Fitting a nanobody to a YCII-related protein

How can a binder cover a patch that is both greasy and polar? On this YCII-related domain-containing protein from Acidobacteriaceae, leucines and prolines lie among charged and hydrogen-bonding groups. A nanobody must bury the former while leaving the latter with partners or water. Every structure and outcome here is a computer prediction, not a measurement.

Target sequence: MPPTRPRAENIPRNLKPYFIALFRAGERWNQTEGAEDLPAQQLTFLRTQFEAGVYRAAGPITDGGPISAMAIIEADSLEAAKSVAAQDPAVVAARLVVEVHTALLPALDAVRAEY

Starting nanobody sequence: QVQLVESGGGSVQAGGSLRLSCAASGNIRGVLAMGWFRQAPGKEREGVAALIAGGGQTYYADSVKGRFTVSLDNAKNTVYLQMNSLKPEDTALYYCAADARWPALFGLIPSAYDYWGQGTQVTVSA

Computed backbone of the complex, before any changes:
Amino acid sequence: MPPTRPRAENIPRNLKPYFIALFRAGERWNQTEGAEDLPAQQLTFLRTQFEAGVYRAAGPITDGGPISAMAIIEADSLEAAKSVAAQDPAVVAARLVVEVHTALLPALDAVRAEY
Amino acid sequence: QVQLVESGGGSVQAGGSLRLSCAASGNIRGVLAMGWFRQAPGKEREGVAALIAGGGQTYYADSVKGRFTVSLDNAKNTVYLQMNSLKPEDTALYYCAADARWPALFGLIPSAYDYWGQGTQVTVSA
């Protein structure tokens, strides 16, 4: 009898669960009132999440499309990933809106991007 | 260190047009965004328009949408602000700024920008 999955051996075996956050402009994207501290607050937030191993990558999307930034999140569940992304100061201020998606990726400790 | 030099300011009657230029020089390889800000006497500095280098996102204050256009000439390392249908309330000292961090998130917030020019005056008479 043939193997039940004869082509499974070509599938990478090192995929791990991650979550992909996509950020779009929110209702207050251009609002500058009360926003002077947001760049520093978000940088602190990002540094905290990178140091905790929760954000594995993050950065702006620069192609002129509707998505302004992305992050790759390692978390125990979709709800945990959504909760962390929602704490971003720019999201709290309604400057950004975030959506979070499930993904499988090779382990990112093999990726050489630094932030 | 990045140096920014604005030019193109002047006096014009309401309804007129001006084009501002901002020439960037120095260590410009890390600059991801450039923007225009303005300050009228007695008012806070406010964001006018910004763009992400490399053909990315542009941002405009609501008060200038449809009237002003920001653009970049990469060959000359120069950002432009085309100002059409000028109004007396556009009167201000206009500053060019350059950002080295996270520009897609904070395009019109002054504190996101590390480098600033000296300013060029725009005066719009009724």

Numbering runs sequentially along each chain, without an antibody scheme. Substitutions are always in the binder, and each mutant is compared with the baseline, the best design so far. Initially, the binder's CDR3 loop supplies most contacts, with CDR2 touching the target's W29 and T62.

Is binding impaired by W to R at position 102, L to R at 105 and A to I at 112? Yes, predicted binding is severely impaired. In the baseline, W102 covers target L46 and the strand around P60, while L105 touches target L96. The mutant has no reliable pose. Two positive charges probably suit this greasy surface poorly, though no substitution is tested alone.

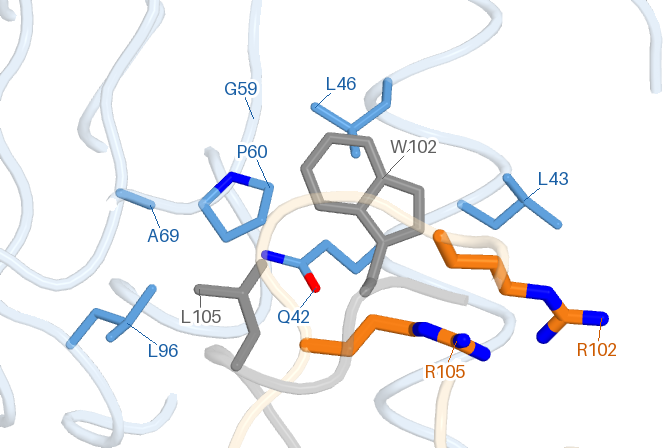
W to R at 102 and L to R at 105 near target L46, P60 and L96, with old side chains gray, new ones orange and target residues blue. Here and below, any dashes link polar atoms that lie close in one sampled model; the description keeps to bonds found in a majority of the models.

If we introduce Q to V at position 57 and F to Y at 106, should the binder improve? No, expect no meaningful change. Tyrosine keeps the ring's contacts with target L38, P39, Q42 and R95, and its hydroxyl offers a hydrogen bond to Q42. Position 57, in CDR2, only grazes the target either way. The baseline stands.

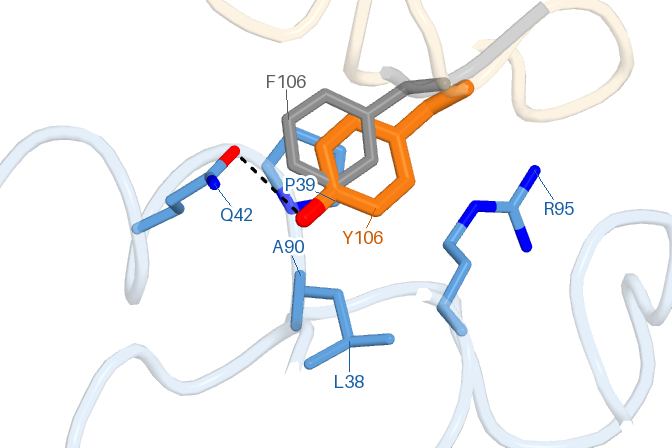
F to Y at 106 among target L38, P39, Q42 and R95.

Do G to D at position 56, S to G at 111 and A to P at 112 make the association less stable? Yes, it is predicted to be far less stable, with no dependable pose. Glycine cannot make serine's hydrogen bond to the backbone of target E36. Proline may also distort the loop where alanine meets target P39, and aspartate brings charge near target T62.

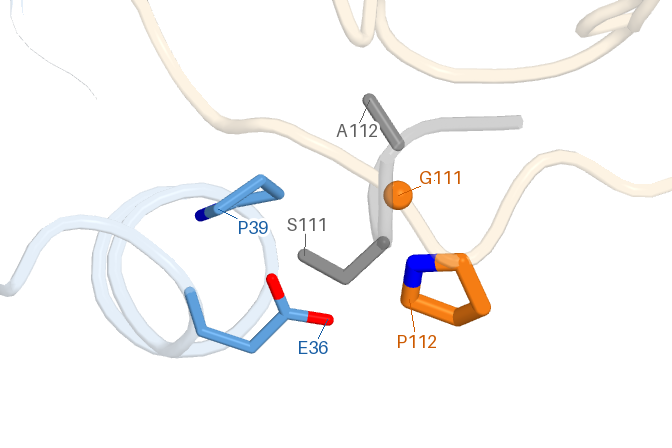
S to G at 111 and A to P at 112, overlaid on the baseline pose near target E36 and P39.

Is binding enhanced by A to V at position 104, F to Y at 106 and P to A at 110? No, predicted binding is essentially unaltered. Valine settles against target P60, T62 and S68, and tyrosine again bonds to target Q42, while position 110 loses a faint touch on target E36. Extra contacts need not bring a gain, and none of these substitutions is kept.

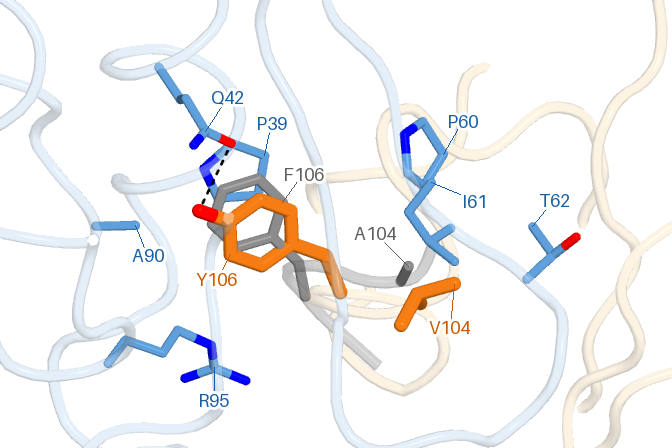
F to Y at 106 and A to V at 104 near target Q42, P60 and T62.

Would skipping A to I at position 33, G to V at 54 and F to Y at 106 mean missing a better binder? Yes, this mutant is predicted to bind better and becomes the baseline. The backbones of V54 and Q57 gain hydrogen bonds to target T62, and W102 reaches target L43. I33, in CDR1, makes no lasting contact. Tyrosine bonds to target Q42 as in two neutral mutants, so the gain may owe more to its companions.

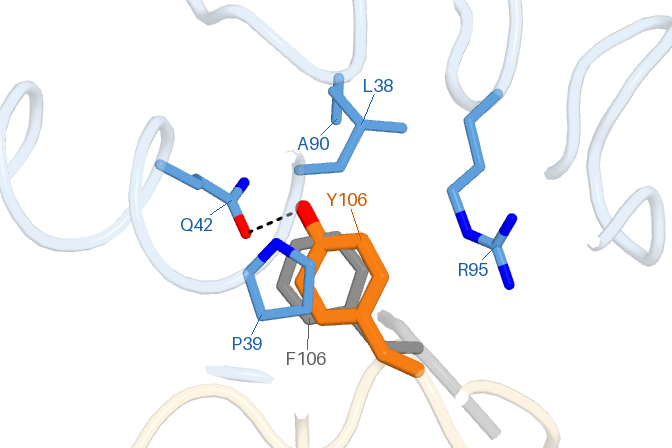
F to Y at 106 beside target P39, Q42 and R95.

Does binding suffer with Q to V at position 57, P to A at 103 and G to P at 107? Not at all: it is predicted to be greatly enhanced, and all three carry forward. The contacts do not explain this. V57 keeps target G64, but the backbone bonds to target T62 and N30 vanish, as does position 103's contact with target L43. P107 only brushes target W29 and R95, though it might stiffen CDR3 in a useful shape.

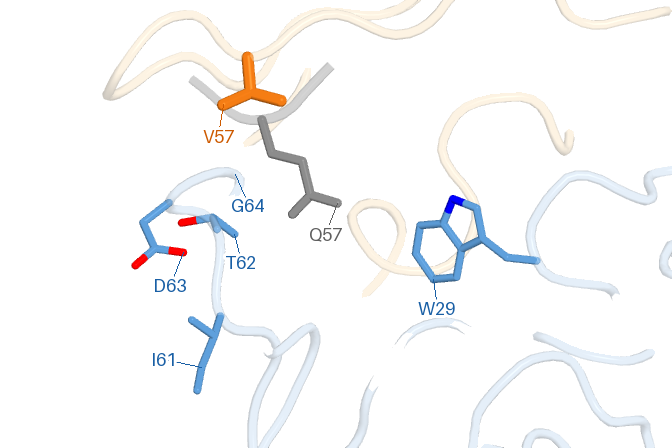
Q to V at 57 near target T62, D63 and G64.

Should we expect improvement from L to G at position 105, Y to P at 106 and S to R at 111? No, expect a steep decline, with no credible pose. The mutant gives up a leucine lying on target P60, S68 and A69, the ring against target P39, and the hydroxyl bonded to target E36. Losing so much together probably leaves CDR3 with little grip.

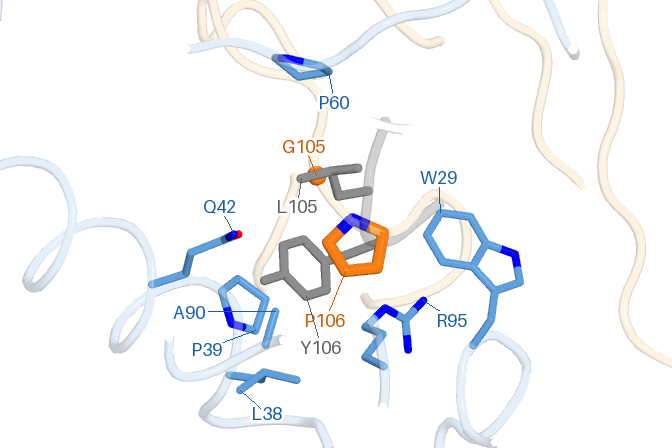
L to G at 105 and Y to P at 106, overlaid on the baseline pose near target P39, P60 and R95.

Is the complex destabilized by G to S at position 55 and A to G at 100? No, the modelled association becomes more stable, making this the baseline. Serine adds a hydrogen bond to the backbone of target T62, where glycine has no steady contact. That plausibly helps, although position 100, which has no steady contact either way, could act through loop shape.

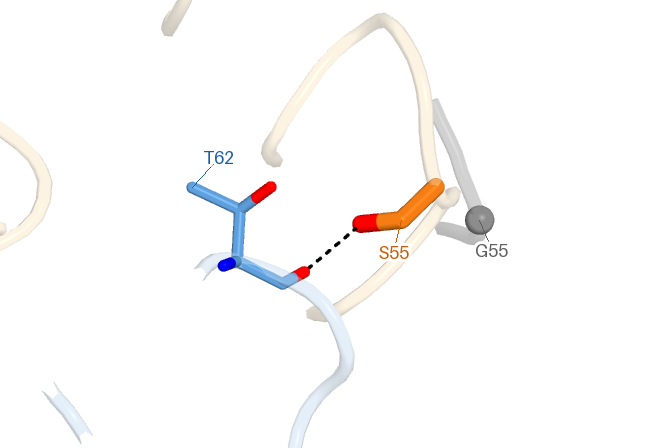
G to S at 55 beside target T62.

Do G to S at position 30, A to I at 104 and A to G at 112 enhance binding? No, predicted binding is diminished. Isoleucine extends from target P60 to T62, but binder I52 loses T62, and S30 stays off the interface. Glycine removes the methyl group resting on target P39, a possible cause of the decline.

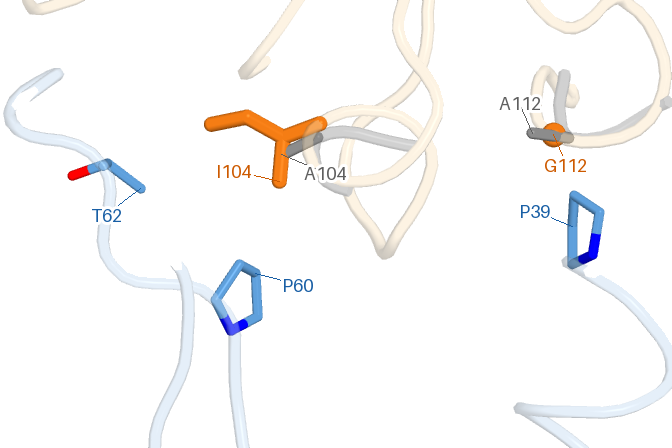
A to I at 104 and A to G at 112 near target P39, P60 and T62.

Would we miss a better binder by dropping V to I at position 57, L to Y at 105 and I to L at 109? No, predicted binding falls sharply. I57 keeps the same partners, and L109 adds target T32. Tyrosine reaches target Q42 and L46 and bonds to the backbone of target G59, but position 105 loses its backbone bond to target R95. W102 also loses target A58 and G59, suggesting that the new ring crowds it.

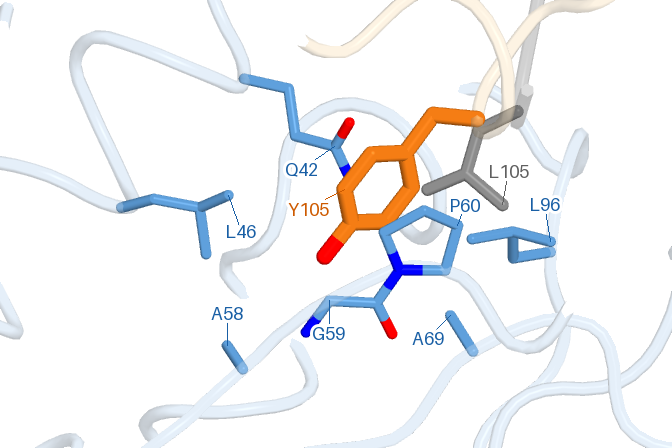
L to Y at 105 among target Q42, L46, G59 and P60.

Is binding weakened by V to Q at position 57, Y to W at 106 and P to Y at 107? Yes, the predicted loss is large. Q57 loses target D63, yet W106 keeps tyrosine's partners and adds target A90, and Y107 bonds to target W29. These contacts leave the decline unexplained; two bulkier rings and the loss of proline may strain the loop.

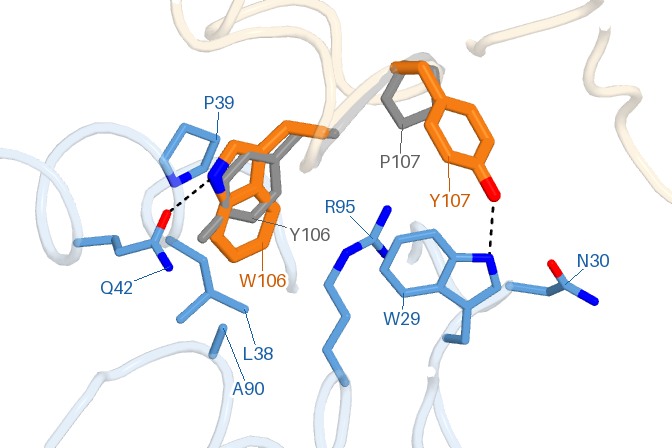
Y to W at 106 and P to Y at 107 near target W29, Q42 and A90.

If we make S to L at position 55, W to M at 102 and Y to E at 106, should binding improve? No, expect a major decline, and no pose can be trusted. Leucine lacks the hydroxyl that bonds to target T62, and both rings go. Methionine probably cannot match tryptophan's broad cover of target L43, L46 and P60, while glutamate puts charge beside target L38 and P39.

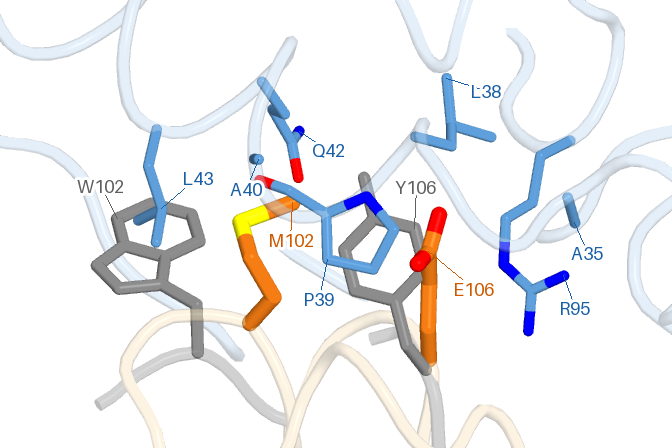
W to M at 102 and Y to E at 106, overlaid on the baseline pose near target P39, Q42 and L43.

Do S to A at position 55, L to V at 105 and Y to D at 106 loosen the association? Yes, it is predicted to be much less stable, with no convincing pose. Alanine cannot keep serine's bond, valine may fall short of target S68 and A69, and aspartate cannot replace a ring against target P39. Nearby target R95 apparently offers too little compensation for an acid.

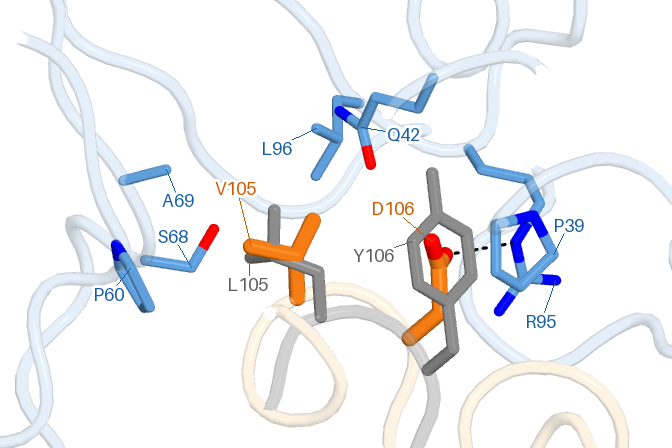
L to V at 105 and Y to D at 106 near target P39, P60 and R95.

Is binding strengthened by A to I at position 104, P to K at 110 and D to E at 114? Yes, predicted binding is enhanced, and this becomes the baseline. Lysine forms a salt bridge with target E36, where proline has no steady contact. I104 again spans target P60 and T62, and E114 stays off the interface. W102 gains a bond to target Q42, while S55 loses its bond to target T62. Since I104 also appears in a weaker mutant, the salt bridge is the more tempting explanation, though unproven.

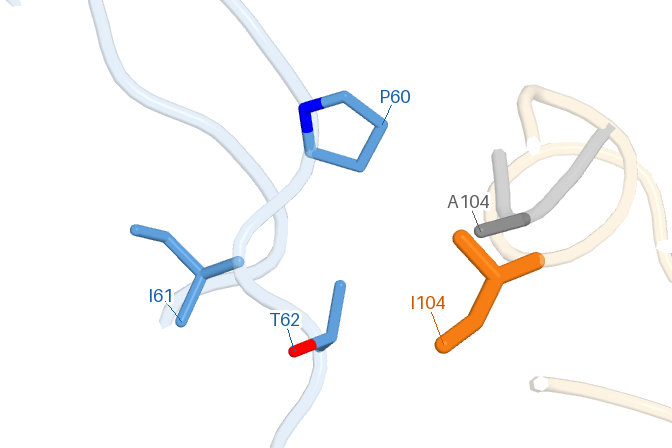
A to I at 104 beside target P60, I61 and T62.

Would passing over S to L at position 55, L to M at 108 and S to G at 111 cost us a better binder? No, expect binding to drop steeply. L55 leans on target D63, and position 108 still only skims target T32. Glycine loses serine's several hydrogen bonds to target E36, a likely cause, and W102's bond to target Q42 also disappears.

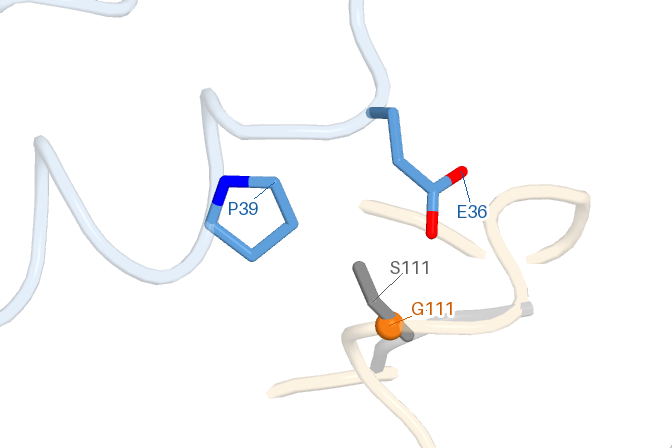
S to G at 111 near target E36 and P39.

Which design comes out best? The one completed by I104, K110 and E114, which also carries I33, V54, S55, V57, G100, A103, Y106 and P107. Its modelled interface is confident, and it is predicted to bind far better than the start.

Final sequence: QVQLVESGGGSVQAGGSLRLSCAASGNIRGVLIMGWFRQAPGKEREGVAALIAVSGVTYYADSVKGRFTVSLDNAKNTVYLQMNSLKPEDTALYYCAADGRWAILYPLIKSAYEYWGQGTQVTVSA

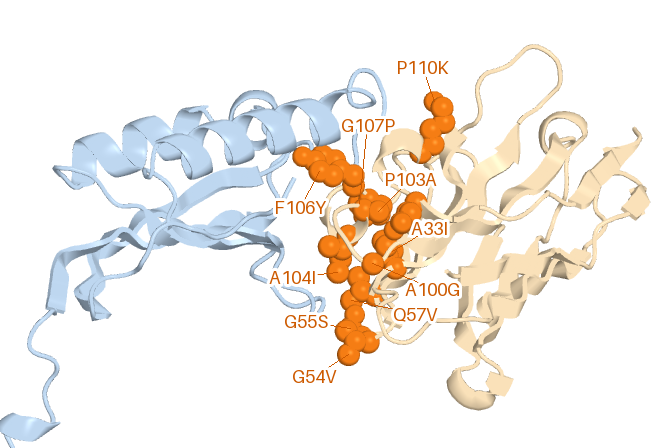
The final complex, with the target pale blue, the binder pale orange and side chains that differ from the start as orange spheres.

What does this target want from a binder? The predictions favor a largely hydrophobic CDR3: tryptophan at 102 over target L43, L46 and P60, leucine at 105 against target P60, S68 and A69, and tyrosine or phenylalanine at 106 against target L38, P39 and R95. I109 and A112 also cover target P39, and position 104 tolerates a branched side chain. At the polar edge, they favor serine at 111 and lysine at 110 for target E36. The best design also has a small hydroxyl at 55 and proline at 107.

The predictions disfavor mutants that put charge at 102, 105 or 106, shrink or enlarge L105, remove the ring at 106, or replace S111 or A112. Because substitutions always come in groups, each preference is an inference, and more contacts alone do not promise better predicted binding.